Nanobody changes against a bacterial OsmC family protein

Target, an OsmC family protein from Bacteria: MSLAEVTFPGGKKVDVDIKGLKVKTDQPKLSGGDGTAPSPFDLFFASIASCSGFYALSFCQSKGIETEGLKVSLDVDKDEEKGLISKINIEVTLPEQFPDKYKDAILRSIDLCTVKKNILNAPDFNLELK
Starting nanobody: EVQLVESGGGLVQAGGSLRLSCAASGSLRSTYGRGWYRQAPGKQRVVVASIDFLDKIYYSNSVKGRFTISRDNAKNTVYLQMNSLKPEDTAVYYCWLQKFSGVEYWGQGTQVTVSS

Modelled complex:
């Protein structure tokens, strides 16, 4: 059994079944899609943001810190010459009652994000027909 | 917070050319994409051409090979060069800008009329 299998429900949509769960993708209208779901590249960003968010959440839960007001956002900088992303900026908003003594520790925890680790130590790709 | 000003529309004979311009002002940080949509009489507004934040360009099938989108970052201006115009290209053309937040900005539209 494959980790993930894709299906093509029509238009520019590409759906992914991964571990029995379905992830929908589409293209934005500006790229000729219907804009009904995130693009594959949007999911690249979503995986980083959600992984960072999970580490922030897990830190708070492990210390008994309430998560109301906890926010994680992601923005990017562009390398104009290469047309590539040059920087991924992750901003964390802490709950108002968040203890000052933990501020560095939560950032270090978020920095351990598994998605980021696998980007910084990129796997090899192998492409085959049947 | 973003203002878009189009220019360059008009009446032209089939086979002719027009160049549309869209100058942007205001807060341009976090721009995801810019481009052109059009709305023909009785039809929905549809994408014509776009440039995203990674400089990836898209053209609708109906304009590929005839239209060219470009930009001048110093002037915050996006252009649409329309060559080999057909009566089917007759529409109101709208300049468009979208932020990463999903917020969209639109120009007021400029009429392009292609006579046979």
């Amino acid at each position: 059994m494959s980790l993930a299998e894709v299906t093509f429900p029509g238009g520019k949509k590409v759906d992914v079944d991964i571990k029995g769960l379905k992830v929908k993708t589409d293209q934005p209208k500006l790229s000729g899609g219907d804009g009904t779901a995130p693009s594959p590249f949007d999911l690249f960003f979503a995986s980083i943001a959600s992984c960072s968010g999970f580490y922030a959440l897990s830190f708070c839960q492990s210390k008994g810190i309430e998560t109301e007001g906890l926010k994680v956002s992601l923005d990017v900088d562009k390398d104009e010459e290469k047309g590539l992303i040059s920087k991924i900026n992750i901003e964390v908003t802490l709950p108002e009652q968040f203890p000052d003594k933990y501020k560095d520790a939560i950032l270090r925890s978020i920095d351990l994000c598994t998605v980021k680790k696998n980007i910084l130590n990129a796997p090899d790709f192998n492409l085959e027909l049947k | 917070e973003v203002q878009l000003v189009e220019s360059g529309g008009g009446l032209v004979q089939a086979g002719g050319s027009l160049r549309l311009s869209c100058a942007a002002s205001g807060s341009l940080r976090s721009t995801y994409g810019r481009g052109w949509y059009r709305q023909a009489p009785g039809k929905q507004r549809v994408v014509v051409a776009s440039i995203d934040f990674l400089d990836k360009i898209y053209y609708s099938n109906s304009v590929k090979g005839r239209f060219t989108i470009s930009r001048d970052n110093a002037k915050n201006t996006v252009y649409l060069q329309m060559n080999s115009l057909k009566p089917e290209d007759t529409a109101v053309y709208y300049c468009w800008l979208q932020k990463f937040s999903g917020v969209e900005y639109w120009g007021q539209g400029t009429q392009v009329t292609v006579s046979s």

Every structure and outcome here is computed, judged from a predicted complex and not from an assay; residues are numbered in sequence along each chain.

1. The parent sequence is the best design so far, which here means the starting nanobody. This candidate makes one change, L54I, in CDR2, where L54 packs on the target's F41 and L84. Can a differently branched side chain of the same size do the same job? Prediction: L54I is expected to make little difference, and the parent sequence stays as it is. I54 only grazes the target's G83 and L84. Elsewhere S30 loses its hydrogen bond to target D75 and D55 its salt bridge with target K78, while F53 gains contact with K78 and F100 with F45. The near-tie may reflect how alike the two side chains are in size and greasiness.

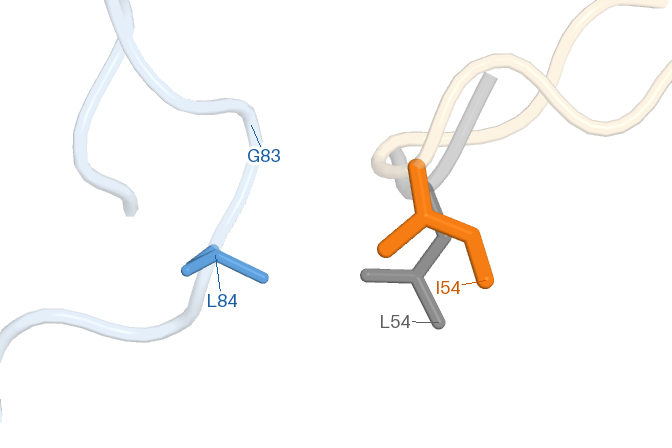
Close-up of L54I, with the old side chain in gray, the new one in orange and the target's G83 and L84 in blue. Throughout, dashed lines are the polar contacts of just the one model drawn; some don't hold up in repeat predictions, and the text doesn't count them.

2. The next candidate keeps L54I and adds a second CDR2 change: L54I/Y58L. In the parent sequence, Y58 lies against the target's L30, S31 and G32. Is a plain greasy side chain enough at 58? Prediction: the pair is expected to hurt, so neither change is carried forward. The predicted pose is too uncertain to show new contacts. Because L54I alone is nearly neutral, suspicion falls on Y58L, perhaps because leucine lacks tyrosine's aromatic ring and hydroxyl.

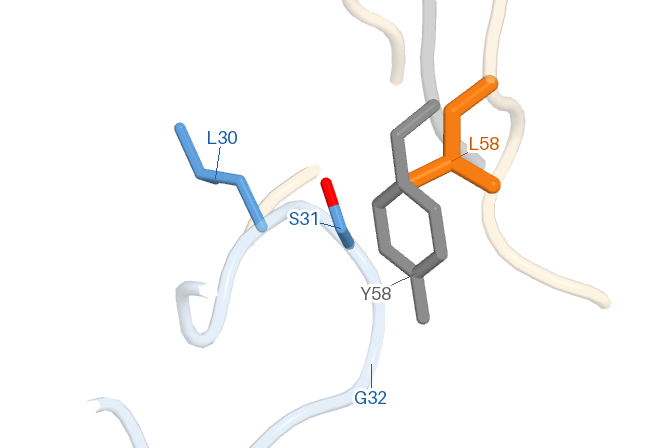
Close-up of Y58L beside the target's L30, S31 and G32.

3. Now take Y32Q/Y58D. Y32, in CDR1, packs on target L30, and Y58 covers L30, S31 and G32. Can two polar side chains, one of them charged, replace two tyrosines? Prediction: this candidate is expected to hurt, and the parent sequence is kept. No reliable pose emerges, so the new contacts are unknown. Both changes remove an aromatic ring near greasy L30, a plausible cause, but the pair doesn't show which one matters more.

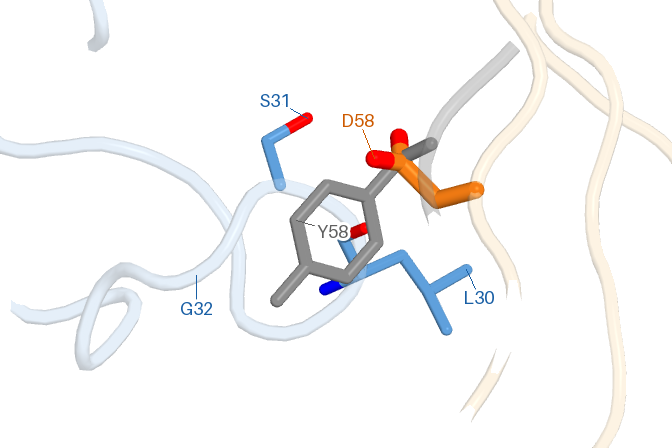
Close-up of Y58D beside the target's L30, S31 and G32.

4. Attention moves to CDR3 with Q98Y/F100I. Q98 makes only slight contact with target L30, while F100 packs on target V76. What follows from adding an aromatic ring at 98 and removing one at 100? Prediction: it is expected to hurt, leaving the parent sequence unchanged. The model is unsure where the altered loop sits. Isoleucine is greasy but smaller than phenylalanine, so lost coverage at 100 is possible; the trial can't separate that from an effect of Y98.

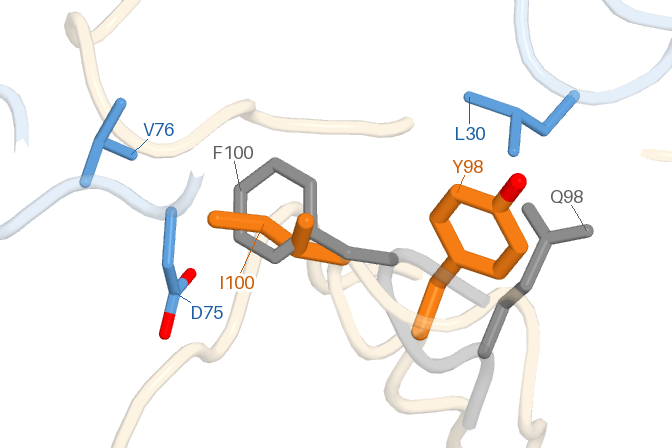
Close-up of Q98Y and F100I near the target's L30, D75 and V76.

5. Consider S30L/F53S, which swaps the character of two positions. S30, in CDR1, hydrogen-bonds to target D75. F53, in CDR2, packs on the target's F41, F45 and I85, and its backbone hydrogen-bonds to K78. Does the interface tolerate grease at 30 and a small polar group at 53? Prediction: the candidate is expected to hurt, and both changes are dropped. Its pose is not dependable enough to read. A likely reason is a mismatch of polarity, since leucine can't replace serine's hydrogen bond and serine offers little to a greasy patch.

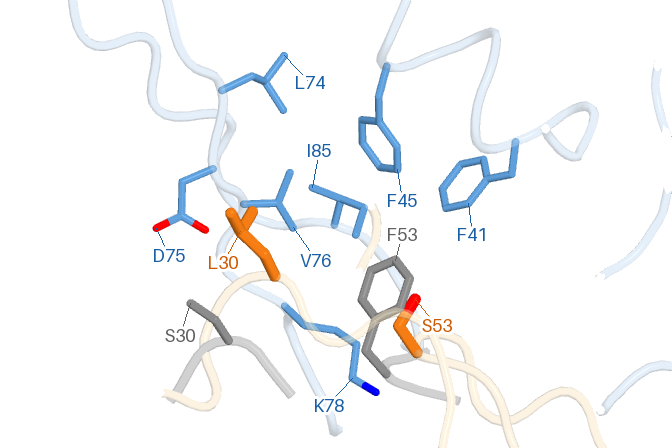
Close-up of S30L and F53S near the target's F41, F45, L74, D75, V76, K78 and I85.

6. The candidate Y58N/F100G trims two aromatic residues. Y58 rests on the target's L30, S31 and G32; F100 packs on V76. Can the interface spare both rings? Prediction: the double change is expected to hurt, and the parent sequence remains in place. Again, the binding pose can't be trusted in detail. Asparagine is smaller than tyrosine and glycine has no side chain, so reduced coverage is a reasonable guess, with the blame left shared.

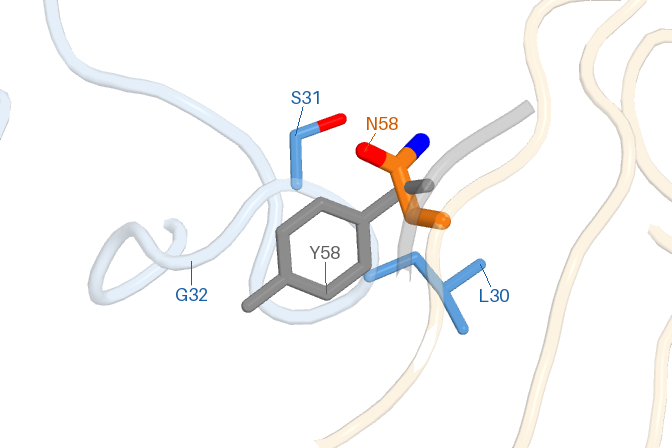
Close-up of Y58N beside the target's L30, S31 and G32.

7. Two large aromatic residues shrink in F53L/W96M. F53 touches the target's F41, F45 and I85 and makes its backbone hydrogen bond to K78, while W96, in CDR3, packs on L30. Are smaller greasy side chains sufficient? Prediction: the pair is expected to help, and it becomes the new parent sequence. L53 keeps the backbone hydrogen bond and the I85 contact but loses F41 and F45; M96 still packs on L30. Y32 now also reaches target P28 and L54 reaches I85, though Y58 lets go of L30. Staying greasy at both positions may be what makes the swap tolerable, but the contacts don't say which change brings the gain.

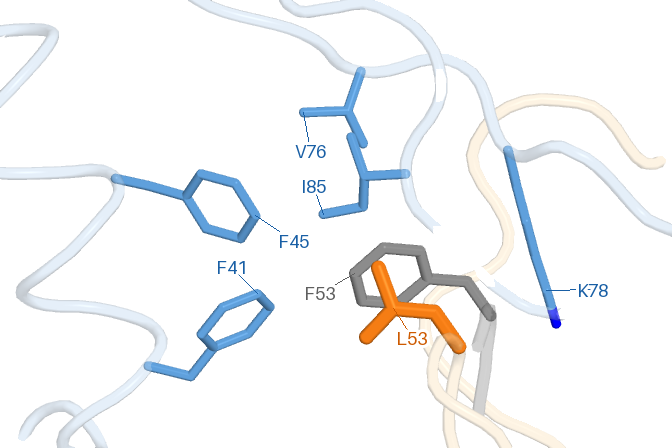
Close-up of F53L near the target's F41, F45, V76, K78 and I85.

8. What if a small residue becomes the largest one? S50W does this in CDR2, where S50 packs on target L30 and its side chain hydrogen-bonds to L30's backbone. Prediction: S50W is expected to hurt badly, so S50 stays in the parent sequence. The complex is no longer placed with confidence. Tryptophan is probably too bulky for a spot that serine fills closely.

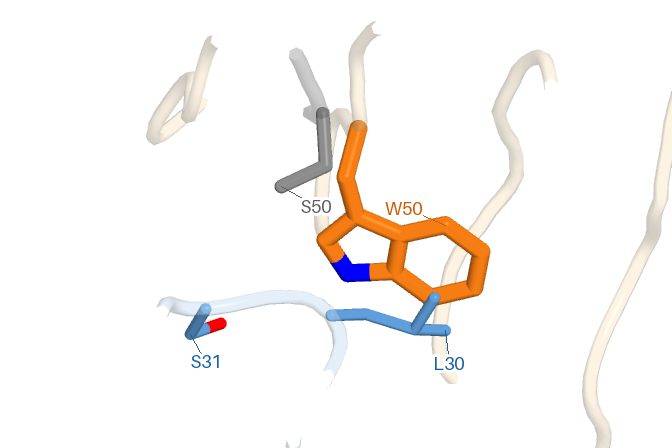
Close-up of S50W beside the target's L30 and S31.

9. S30N is a gentler change in CDR1, one polar side chain for another. S30 hydrogen-bonds to target D75. Will asparagine serve equally well? Prediction: S30N is expected to leave binding about where it was, and the parent sequence keeps S30. N30 only brushes the target's D75 and V76, and the hydrogen bond is gone. Similar polarity may explain the tie, which also suggests that this one hydrogen bond is not decisive.

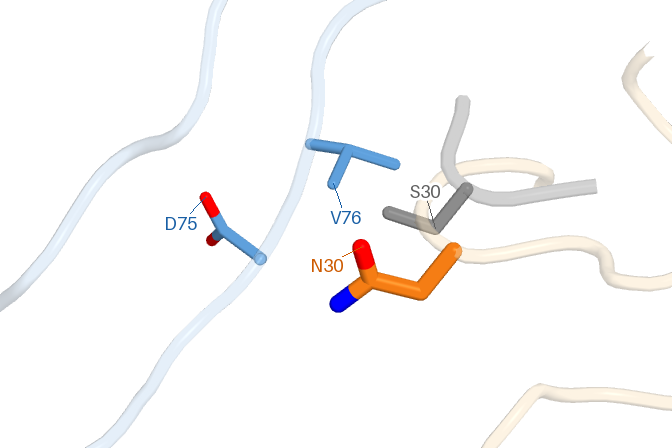
Close-up of S30N beside the target's D75 and V76.

10. The candidate Y32H/L53M alters CDR1 and CDR2 together. Y32 packs on the target's P28 and L30; L53 packs on I85 and makes a backbone hydrogen bond to K78. Do histidine and methionine hold these contacts? Prediction: the pair is expected to hurt and is not carried forward. H32 only skims P28 and loses L30. M53 packs on K78 and I85, but the backbone hydrogen bond is missing. Histidine is smaller and more polar than tyrosine, which may weaken the greasy contact, though M53 could share the blame.

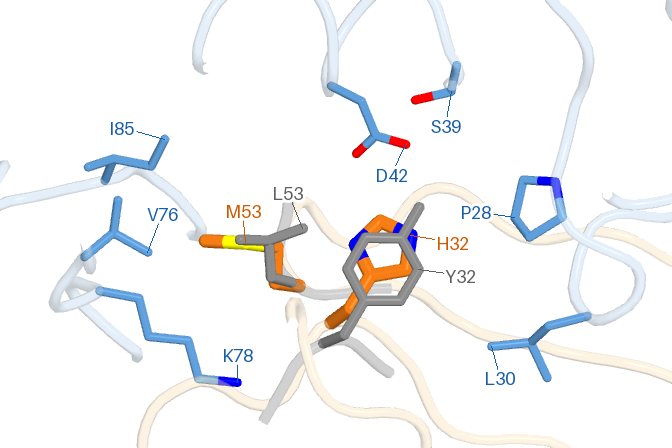
Close-up of Y32H and L53M near the target's P28, L30, S39, D42, V76, K78 and I85.

11. S30T/G35W pairs a modest change with a drastic one, both in CDR1. S30 hydrogen-bonds to target D75, and G35 lies just within reach of L30. Is there room for tryptophan at 35? Prediction: this candidate is expected to hurt badly, and the parent sequence stands. No firm pose is available for either new residue. The jump from glycine to tryptophan is the likelier culprit on size alone, but S30T was not tried separately.

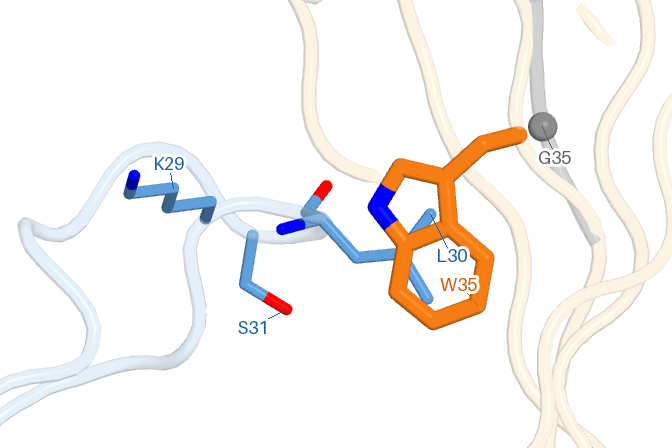
Close-up of G35W, laid onto the earlier design's pose, near the target's K29, L30 and S31.

12. Next comes Y32I/S50N, with both changes near target L30. Y32 packs on P28 and L30; S50 packs on L30 and hydrogen-bonds to its backbone. Can isoleucine and the slightly larger asparagine take over? Prediction: the pair is expected to hurt badly and is set aside. The contacts are lost from view because the pose is uncertain. Isoleucine has no aromatic ring and asparagine is bulkier than serine; either could matter, and the pair can't tell them apart.

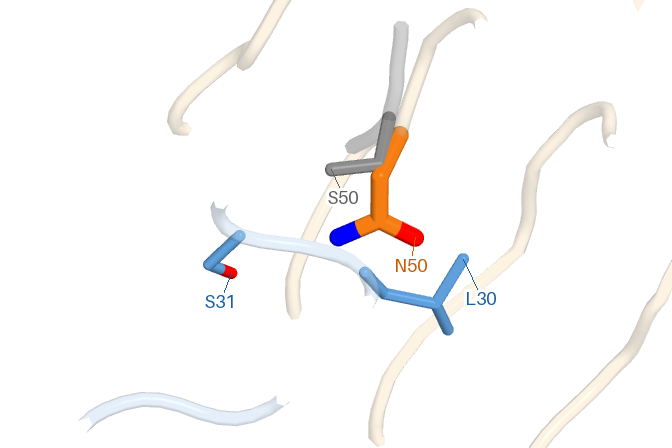
Close-up of S50N beside the target's L30 and S31.

13. L53F/Q98L restores phenylalanine at 53 and puts a greasy residue at 98. L53 packs on target I85 with a backbone hydrogen bond to K78, while Q98 scarcely meets L30. Does more greasy surface pay off here? Prediction: this candidate is expected to help, and both changes enter the parent sequence. F53 packs on F41, K78 and I85 and keeps its backbone hydrogen bond; L98 packs on L30. S30 gains a hydrogen bond to V76's backbone and F100 reaches F45, but L54 loses F41 and I85, and D55 loses its salt bridge with K78. Added greasy contact is the likely benefit, with credit shared between the two changes.

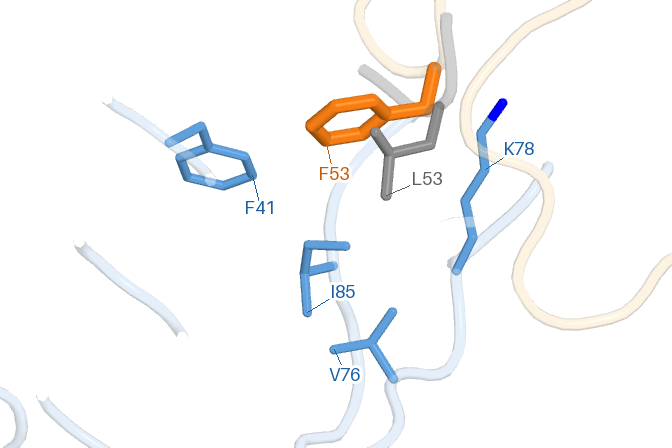
Close-up of L53F near the target's F41, V76, K78 and I85.

14. G33H adds a side chain in CDR1 where glycine has none; G33 makes only marginal contact with target L30. Do extra contacts mean a better binder? Prediction: G33H is expected to hurt, so the parent sequence keeps G33. H33 does pack on L30 and hydrogen-bonds to S31. However, Y37 loses its hydrogen bond to L30's backbone, and Y32 trades P28 for F41. The added bulk may be disturbing neighbours that already fit.

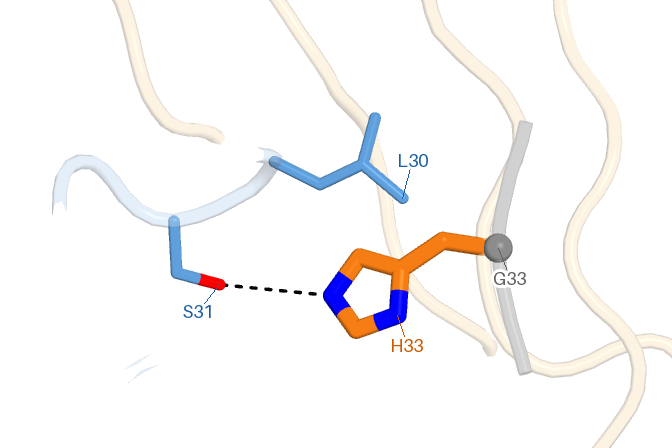
Close-up of G33H beside the target's L30 and S31.

15. Position 54 returns with L54F. In the current parent sequence, L54 makes only light contact with the target's G83 and L84. Would an aromatic ring find more to hold? Prediction: L54F is expected to help, and it joins the parent sequence. F54 packs on F41 and I85, and Y32 gains a hydrogen bond to S31, while F53 gives up F41. As a single change, it earns the credit itself, probably because the larger greasy ring covers more of a greasy patch.

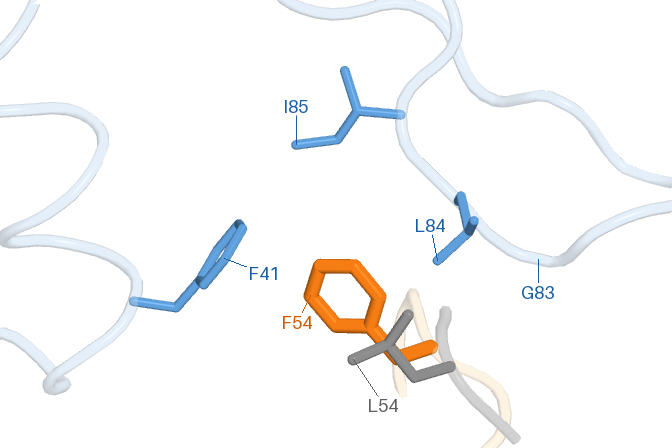
Close-up of L54F near the target's F41, G83, L84 and I85.

16. F53Y/Y58L makes one CDR2 residue more polar and another less so. F53 packs on the target's V76, K78 and I85 and has its backbone hydrogen bond to K78; Y58 packs on S31 and G32. Is the exchange even? Prediction: it is expected to hurt badly, and the parent sequence is retained. Y53 keeps the hydrogen bond, K78 and I85 but loses V76; L58 keeps only S31. Y37 and V47 both stop packing on L30, though F100 gains F41. Losing tyrosine at 58 fits the earlier result there, but Y53 may contribute.

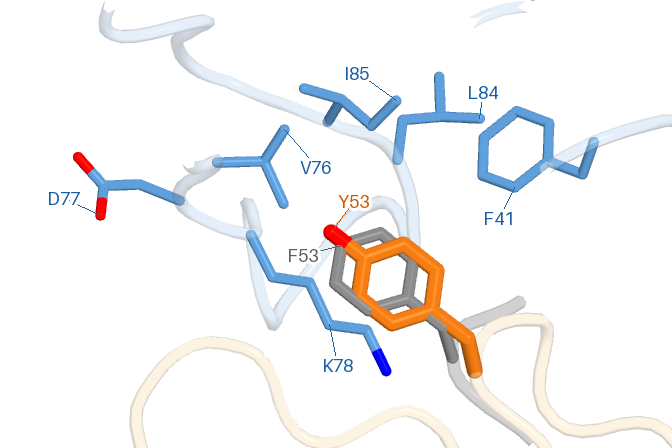
Close-up of F53Y near the target's F41, V76, D77, K78, L84 and I85.

17. G35I/F54H adds bulk at 35 and polarity at 54. G35 just touches target L30, and F54 packs on F41 and I85. Can the site absorb both? Prediction: the pair is expected to hurt badly and is rejected. No trustworthy pose shows where the new side chains go. Histidine is more polar than phenylalanine and suits a greasy patch less well, but G35I could be equally responsible.

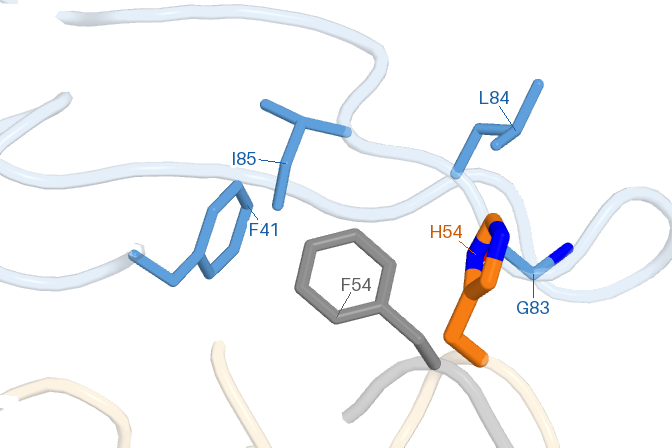
Close-up of F54H near the target's F41, G83, L84 and I85.

The overall best is therefore the parent sequence set by candidate 15. It differs from the starting nanobody by L54F, W96M and Q98L, with F53 back in place. It is predicted to be far better than the start, although its modelled interface carries only moderate confidence.

Final design: EVQLVESGGGLVQAGGSLRLSCAASGSLRSTYGRGWYRQAPGKQRVVVASIDFFDKIYYSNSVKGRFTISRDNAKNTVYLQMNSLKPEDTAVYYCMLLKFSGVEYWGQGTQVTVSS

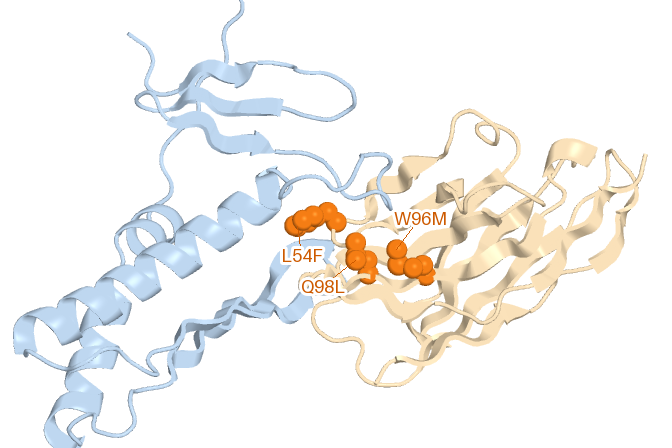
The whole final complex, with the target in pale blue, the binder in pale orange and the side chains that differ from the start as orange spheres.

What this target wants from a binder

The predictions favor a greasy centre with well-placed polar contacts. At 53 and 54, the target's F41, V76 and I85 suit phenylalanine. The evidence is clearest at 54, where L54F helps alone; at 53, leucine also appears in an improved pair, while serine, methionine and tyrosine appear only in losing ones. Around target L30, methionine at 96 and leucine at 98 are favored, each with credit shared. Keep tyrosine at 58 and, more tentatively, at 32, since every replacement tried there belongs to a losing candidate. Phenylalanine at 100 also looks worth keeping, on paired evidence only.

Keep position 50 small: tryptophan alone is expected to be very damaging, and asparagine fares badly in a pair. A small polar residue suits 30, where serine and asparagine come out about equal. Avoid filling glycine 33, and be wary of bulk at glycine 35, where both tests came with another change. D55 can pair with target K78, but it was never varied, so its importance remains open.